# A minibinder against a DUF6916 domain-containing protein

The site on this DUF6916 domain-containing protein from Pseudomonadota posed a problem of mixed chemistry. Its strands and loops exposed leucine, isoleucine and valine side chains among acidic, basic and amide groups. A binder had to cover the nonpolar surface while compensating any polar group that it took away from water.

Target sequence: MTADTPAPRPIFLEELTPLVGKTLTADCDPRTVPLELVEASPLRNHAKLDREPFILIFRSAPDALLMSGSYVIRGEGFGPDVIDIAQIATPNTGTPGHYYQAVFN

The starting design was an 85-residue minibinder that faced the site with two helices and the loop between them.

Starting sequence: SLTVEEYVEKFRYFKDAAAETLRERGRQPTRESYINFLKTYLKMLFSRLKGRDDEKLRRVLEEIREVLADKITREDFERVVREVE

This is the structural model for those sequences.
């Protein structure tokens, strides 16, 4: 049972910065998919939101494409939490794979 | 509590900041990017207004749909609303 769907909570940038360069997982019943956290950065404009807004960039292996959507994400000292991701362009340089954004306001 | 206009302006700032950040990394925002910005914002919006000020929620949703009219379809917008509510 996925009764373990986490309750929503505020997620803050400093929770993720220690995980940059490390691999988290996304629950994709019946298996999990590794996601490298490539970047965790504040949004440049500081959109005058109540919380410091930020963006995460994730990468999955070339053979593991995730459709844009919501996933339970887990990492060392992080999660399980629901994170909404969307596929973004694969860079011409750097590690091959599929790349995703997640934004927080 | 925020006004309709304040909620809409905060969305506009958030959307523009997120899009600009992607462009600075050489990544053009896509339709899916804007859907993702929208979904994130609507989760917060519903948590604050649904069942507490449903008329304000309705008005903010209508305005945000117009803000995104050149980025996503009405069908995209309505699907996200259904997913969040």
């Amino acid at each position: 049972m996925t009764a373990d769907t986490p309750a929503p909570r505020p997620i803050f940038l400093e929770e993720l910065t220690p995980l940059v360069g490390k691999t988290l997982t996304a629950d994709c019943d019946p298996r999990t998919v590794p996601l490298e956290l490539v970047e965790a950065s504040p949004l440049r404009n500081h959109a005058k939101l109540d919380r410091e807004p930020f963006i995460l960039i994730f990468r999955s292996a070339p053979d593991a494409l995730l459709m844009s959507g919501s996933y339970v994400i887990r990492g060392e000292g992080f999660g399980p939490d629901v994170i909404d991701i969307a596929q973004i362009a694969t860079p011409n340089t750097g590690t091959p794979g599929h790349y995703y954004q997640a934004v927080f306001n | 509590s925020l006004t309709v206009e304040e909620y809409v302006e905060k969305f506009r700032y958030f959307k523009d900041a997120a899009a600009e950040t992607l462009r600075e990394r050489g990544r053009q925002p896509t339709r899916e990017s804007y859907i993702n910005f929208l979904k994130t914002y609507l989760k917060m919006l519903f948590s604050r207004l649904k069942g507490r000020d449903d008329e304000k929620l309705r008005r903010v949703l209508e305005e945000i749909r117009e803000v995104l009219a050149d980025k996503i379809t009405r069908e995209d917008f309505e699907r996200v609303v259904r997913e969040v509510e």

All structures and outcomes here were computed, and none was confirmed by experiment. In each round, mutations were made in the best design so far and judged against it. Target residues are labelled as such, and all others belong to the binder.

Round 1. Ala17Leu and Glu24Tyr in helix 1, Thr30Trp in the loop and Arg48Asn in helix 2 together lowered predicted affinity sharply. Ala17 had rested against target Leu43, Thr30 had grazed target Gln87, and Glu24 and Arg48 had formed salt bridges with target Arg44 and Asp50. The variant could not be placed reliably. Added bulk and lost charge pairs were both plausible causes.

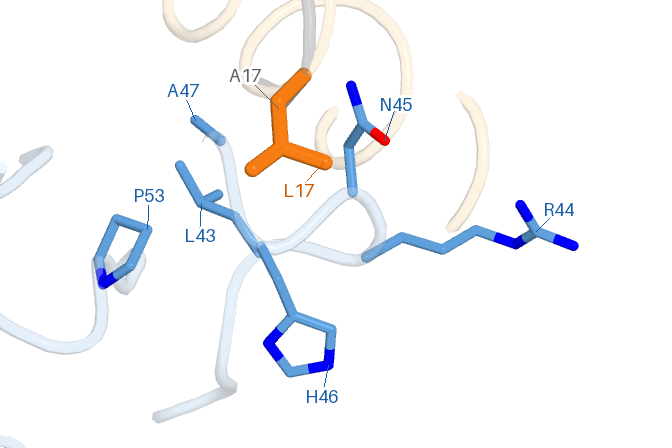
Ala17Leu overlaid on the earlier pose near target Leu43 and Arg44, with the old side chain gray, the new one orange and target residues blue. In every panel, a dashed line is a polar contact in that particular model; the description keeps to bonds found in a majority of the models.

Round 2. Phe14Tyr, in helix 1, was predicted to impair binding severely. The phenylalanine had nestled among target Leu43, Val103, Phe104 and Asn105, and with tyrosine no dependable binding mode emerged. This largely nonpolar patch may have offered neither room nor a suitable partner for the added hydroxyl.

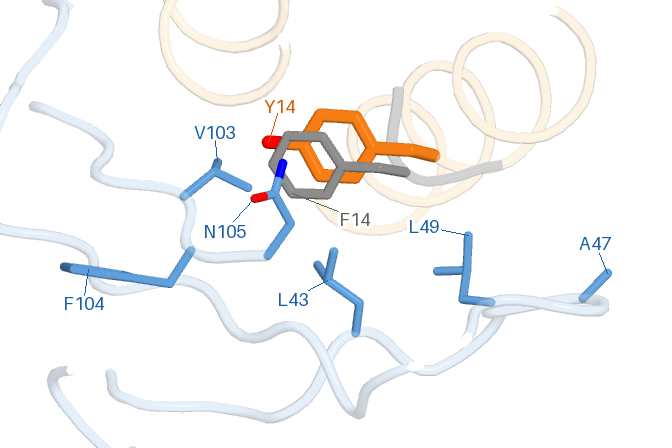
Phe14Tyr with target Leu43, Val103, Phe104 and Asn105.

Round 3. Ser33Asn, in helix 2, underperformed badly in silico. Ser33 had hydrogen-bonded to target Gln101 through both backbone and side chain. The variant's placement was uncertain, but such a close approach probably left little space for a larger amide.

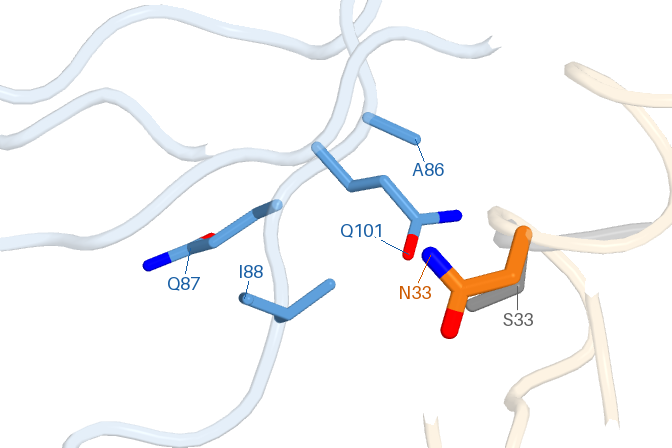
Ser33Asn beside target Ala86, Gln87, Ile88 and Gln101.

Round 4. With Asn36Phe in helix 2, predicted affinity was much lower. Asn36 had lain against target Ala86 and Gln101, hydrogen-bonding to the latter and to the backbone of target Asp84. No convincing complex was found. A phenyl ring could make neither bond, and its rigid bulk may have fitted poorly against the strands.

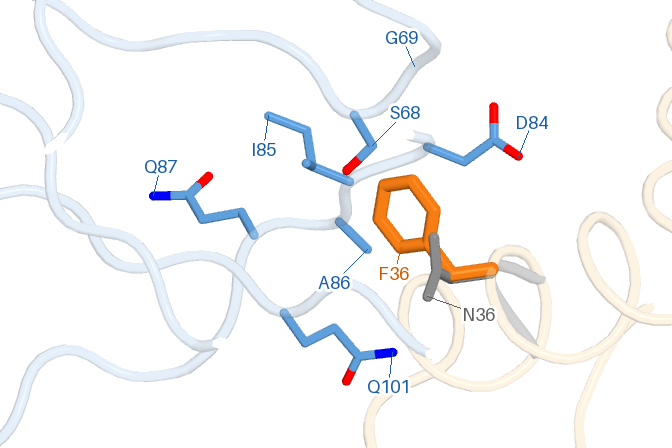
Asn36Phe overlaid on the earlier pose near target Asp84, Ala86 and Gln101.

Round 5. Arg48Met, in helix 2, was predicted to impair binding. Arginine had formed a salt bridge with target Asp50, whereas methionine found no lasting partner. Since both side chains are long and flexible, the missing positive charge was the likely cause.

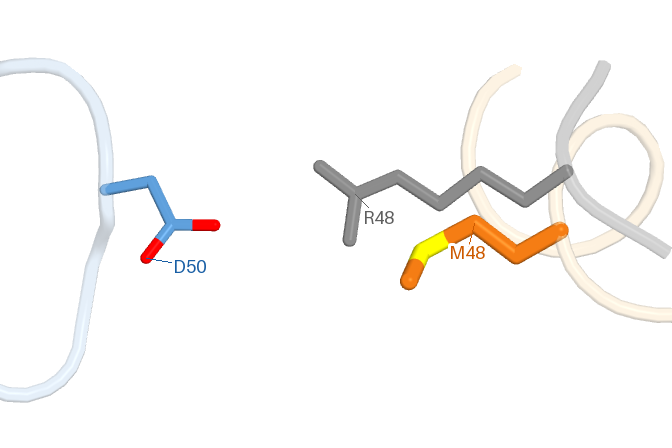
Arg48Met and target Asp50.

Round 6. Arg25Leu in helix 1, Arg27Lys in the loop, and Glu32Ala and Phe37Lys in helix 2 greatly underperformed in silico. Arg25 had engaged target Glu39 and Ser41, Arg27 had reached target Ile88 and the Ala89 backbone, and Phe37 had covered target Val103. Glu32 had made only glancing contact. Putting a charge beside valine or losing the Arg25 salt bridge could have hurt, but the complex was too uncertain to say.

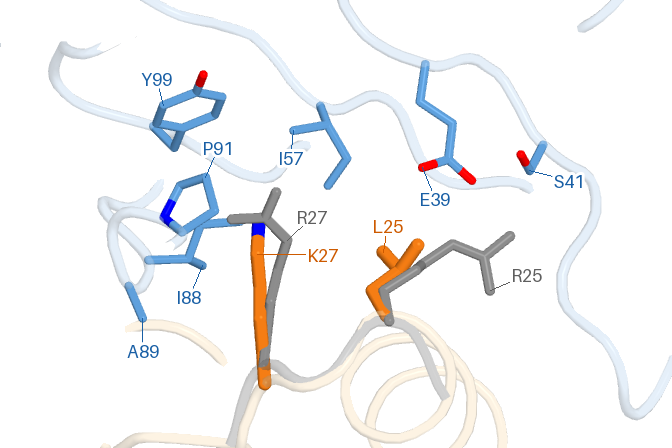
Arg27Lys and Arg25Leu overlaid on the earlier pose near target Glu39, Ser41, Ile88 and Ala89.

Round 7. The loop mutation Thr30Ser left predicted affinity essentially unchanged and was not kept. Both residues only brushed target Gln87, suggesting that the threonine methyl group contributed little in this design.

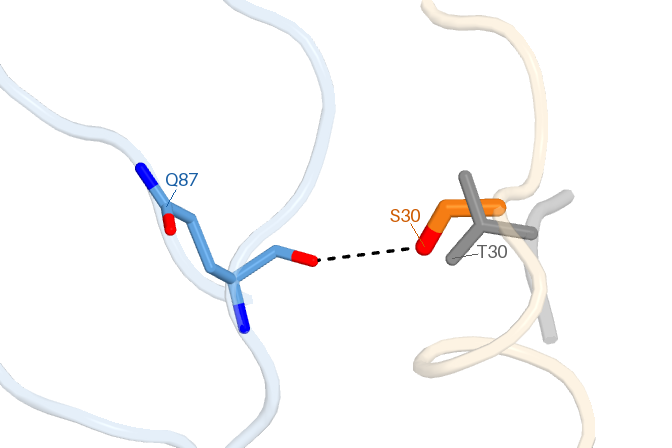
Thr30Ser next to target Gln87.

Round 8. Glu24Tyr in helix 1, combined with Ser33Ala, Phe37His and Arg48Glu in helix 2, gave lower predicted affinity. The salt bridges to target Arg44 and Asp50 disappeared, and Asn36 no longer packed against target Gln101. Ala33 kept its backbone bond to that glutamine, while His37 added a hydrogen bond to it and still touched target Val103. Leu22 and Thr30 also reached target Ile88, but the losses apparently outweighed these gains.

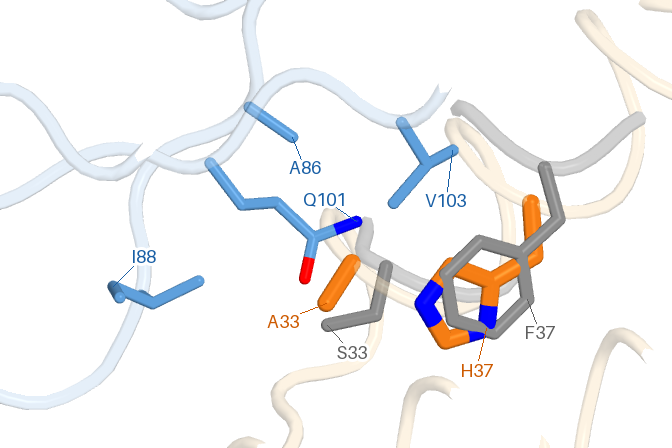
Ser33Ala and Phe37His with target Gln101 and Val103.

Round 9. Lys43Leu, in helix 2, caused a large drop in predicted affinity. Lys43 had paired with target Asp84, and the variant had no well-defined position on the target. Leucine probably left that carboxylate with a greasy neighbour in place of a countercharge.

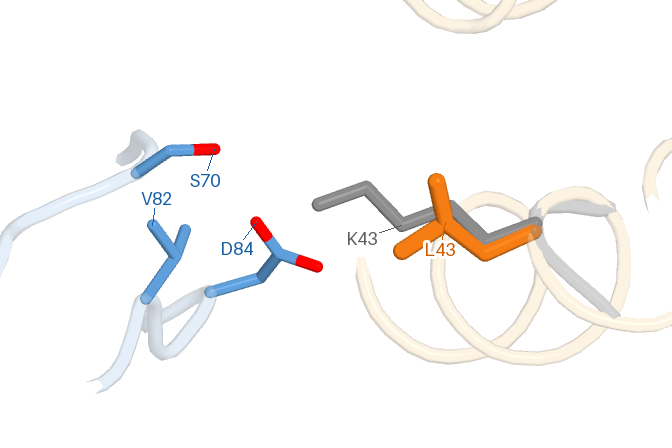
Lys43Leu overlaid on the earlier pose near target Ser70, Val82 and Asp84.

Round 10. Thr21Phe, in helix 1, was predicted to improve binding greatly. Threonine had touched only target Leu43, whereas the ring also spanned target Glu39, Ser41, Ile55 and Ile57. It seemed to fill a partly nonpolar surface beyond threonine's reach. Elsewhere, Glu20 gained a salt bridge with target Arg44, and Arg25 lost its hydrogen bond to target Ser41. This variant became the best design so far.

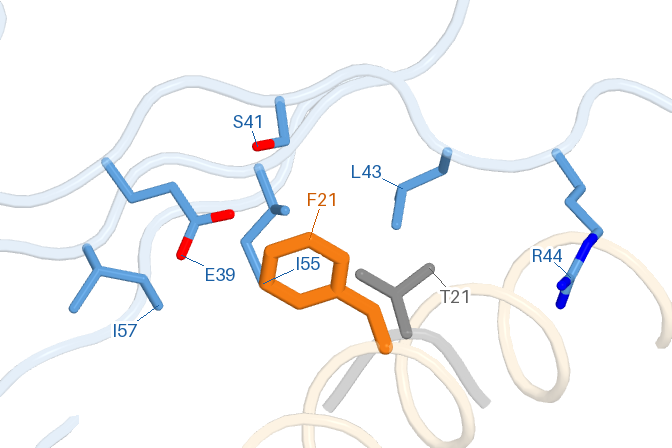
Thr21Phe with target Glu39, Ser41, Leu43, Ile55 and Ile57.

Round 11. Glu20Gly, Leu22Val and Arg25Lys in helix 1, with Tyr41Lys in helix 2, made predicted affinity far lower. Glu20 and Arg25 had paired with target Arg44 and Glu39, Leu22 had leaned on target Ile55, and Tyr41 had skimmed target Asn105. The new arrangement was unresolved. Shorter side chains may have missed their partners, and glycine may have loosened the helix.

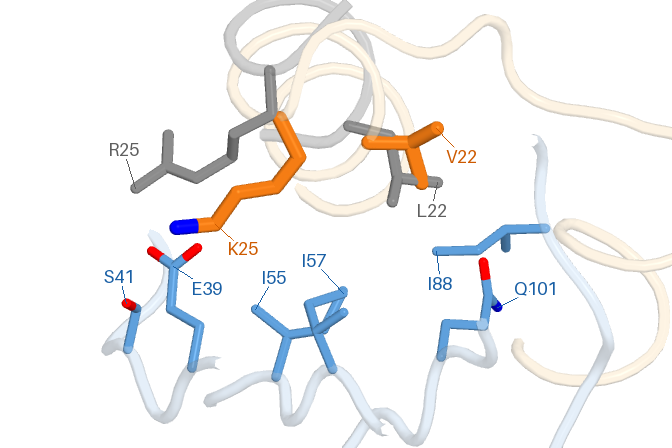
Leu22Val and Arg25Lys overlaid on the earlier pose near target Glu39 and Ile55.

Round 12. Phe14Ser and Arg25Asn in helix 1, Arg27Ile in the loop and Asn36Trp in helix 2 were predicted to impair binding heavily. They removed the ring against target Leu43 and Val103, the salt bridge to target Glu39, and side chains that had hydrogen-bonded to the target backbone at Ala89 and Asp84. No trustworthy complex remained. Tryptophan may have been too bulky, as suspected for phenylalanine in round 4, though its effect was not isolated.

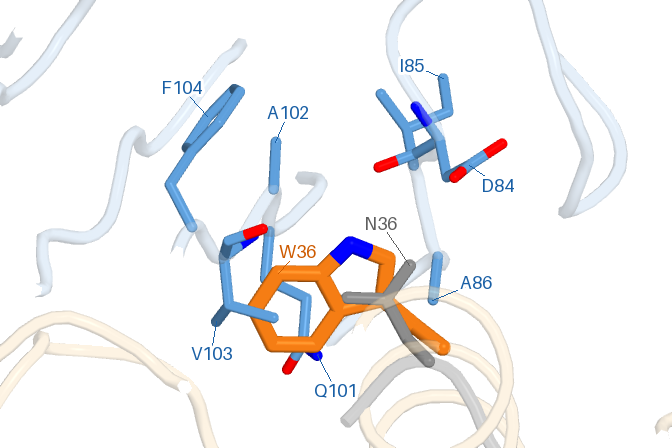
Asn36Trp overlaid on the earlier pose near target Asp84, Ala86, Gln101 and Val103.

Round 13. Arg48Lys, in helix 2, performed about the same in silico as the best design so far, and arginine stayed. Lysine preserved the salt bridge with target Asp50, while Tyr13 picked up a contact with target Ala47. Set beside the methionine result, this suggested that positive charge mattered more than the group carrying it.

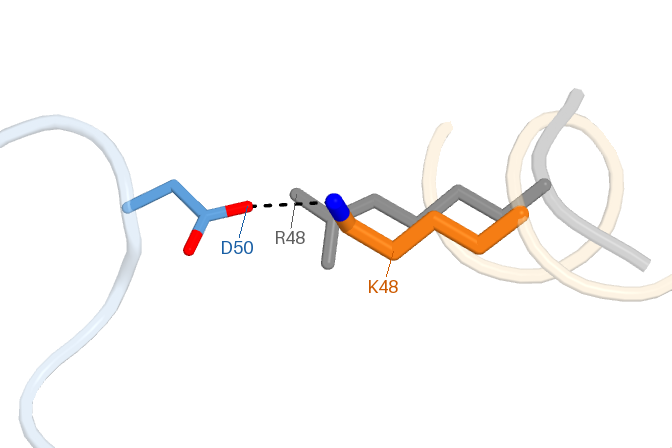
Arg48Lys and target Asp50.

Round 14. Lys10Tyr, Tyr13Phe, Phe14Asp and Phe21Met, all in helix 1, underperformed by a wide margin in silico. Lys10 and Tyr13 had lined the target loop at His46, Ala47 and Leu49, while both phenylalanines had packed broadly around target Leu43. The variant lacked a credible placement. A carboxylate in the nonpolar surroundings of position 14 was one suspect, and loss of the ring at 21 was another.

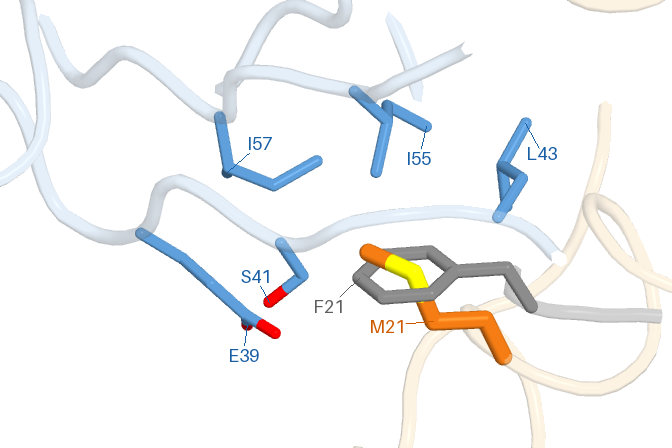
Phe21Met among target Glu39, Leu43, Ile55 and Ile57.

Round 15. After Tyr13Ser, Phe14Met and Phe21His in helix 1 and Glu32Arg in helix 2, predicted affinity was much lower. Ser13 lost the packing against target His46, and Met14 retained only target Val103. His21 hydrogen-bonded to target Glu39 but no longer reached target Ser41 or Ile57. The bond from position 32 to target Ser68 also went, as did Thr40's contact with target Phe104. Thinner packing across the interface was a likely explanation.

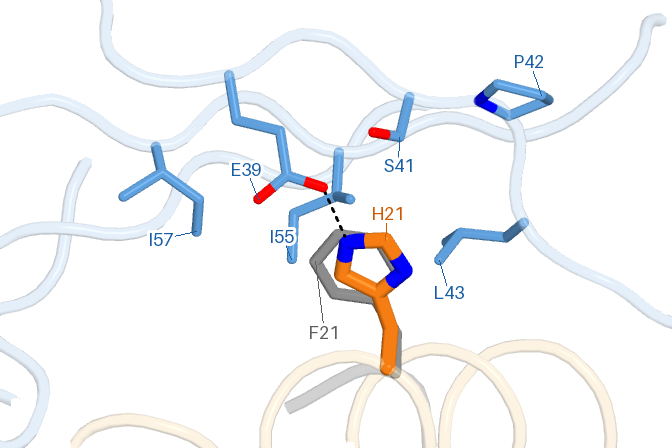
Phe21His with target Glu39, Ser41, Leu43 and Ile55.

Round 16. Lys39Arg, in helix 2, underperformed in silico. Lysine had made a hydrogen bond to target Ser70 and a salt bridge with target Asp84, whereas arginine scarcely met the aspartate. Charge alone seemed insufficient here, perhaps because the broad guanidinium group could not sit where the compact amine had.

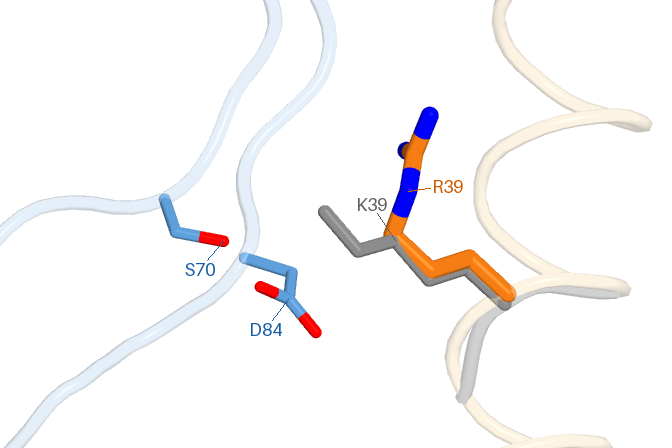
Lys39Arg beside target Ser70 and Asp84.

Round 17. With Tyr13Glu in helix 1, predicted affinity was higher, and the mutation was carried forward. Tyrosine had rested on target His46, while glutamate formed a salt bridge with target Arg44 and touched target Ala47. Lys10 gained a bond to the target Ala47 backbone, and Ala17 settled against target Arg44, although Glu24 lost its bridge to that arginine. An acid at position 13 appeared to complement this target loop better.

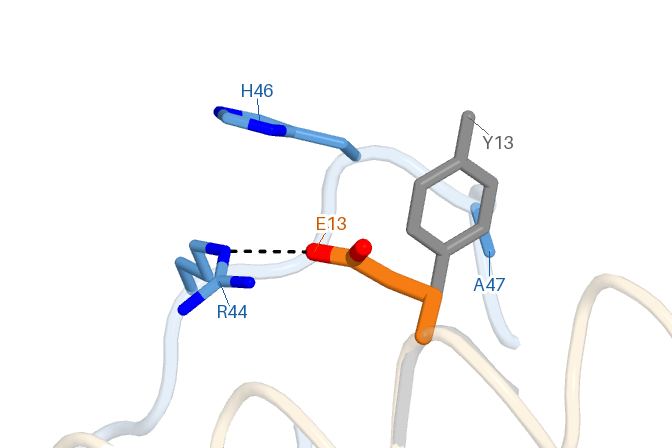
Tyr13Glu with target Arg44, His46 and Ala47.

Round 18. Glu13Asp in helix 1, Arg27Tyr in the loop, and Asn36Leu and Phe37Tyr in helix 2 outperformed the best design so far in silico, and all were kept. Asp13 held the bridge to target Arg44 and added bonds to the target backbone at His46 and Ala47. Tyr27 lay against target Ile57, Ile88, Thr90 and Tyr99, while the backbone of Gln28 replaced arginine in bonding to target Ala89. Leu36 traded hydrogen bonds for packing that extended to target Ala102 and Val103, so shape may have been the trouble with aromatics there. Tyr37 stayed on target Val103 and hydrogen-bonded to target Gln101. Some contacts lapsed, namely Phe14 with target Phe104, Phe21 with target Ile57, and the Ser33 backbone with target Gln101. No single mutation could be credited with the net gain.

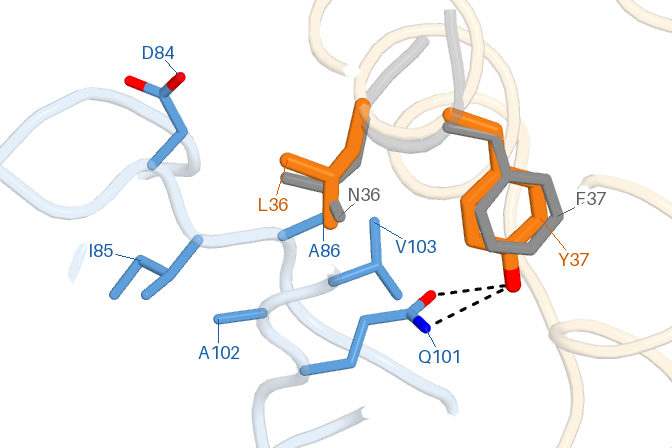
Asn36Leu and Phe37Tyr with target Ala86, Gln101, Ala102 and Val103.

The best design overall came from round 18. It carried Tyr13Asp, Thr21Phe, Arg27Tyr, Asn36Leu and Phe37Tyr relative to the start, with far higher predicted affinity and a confidently modelled interface.

Final sequence: SLTVEEYVEKFRDFKDAAAEFLRERGYQPTRESYILYLKTYLKMLFSRLKGRDDEKLRRVLEEIREVLADKITREDFERVVREVE

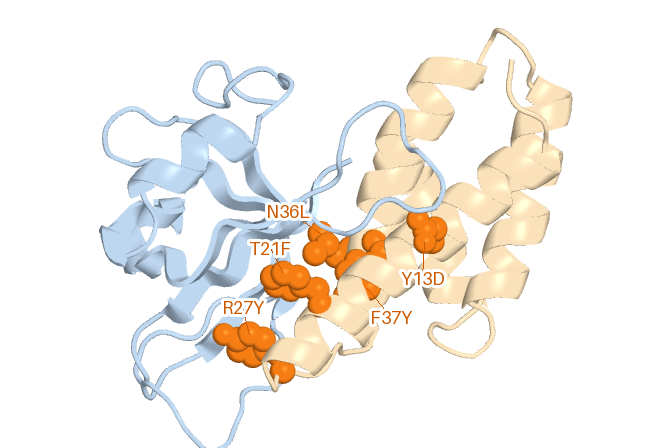
The final complex, with the target pale blue, the binder pale orange and side chains that differ from the start as orange spheres.

For this target, the predictions favored a nonpolar core built on binder Phe14, near target Val103, and Phe21, over target Leu43 and Ile55. Single mutations supported both choices. Around that core they favored matched charges: an acid at 13 for target Arg44, lysines at 39 and 43 for target Asp84, and either arginine or lysine at 48 for target Asp50. A small residue at 33 suited the close approach to target Gln101. Tyr27, Leu36 and Tyr37 extended the packing, but were supported only as a set with Asp13.

The predictions argued against a hydroxyl on the ring at 14, asparagine at 33, large aromatics at 36, arginine at 39, and nonpolar replacements for the charges at 43 and 48.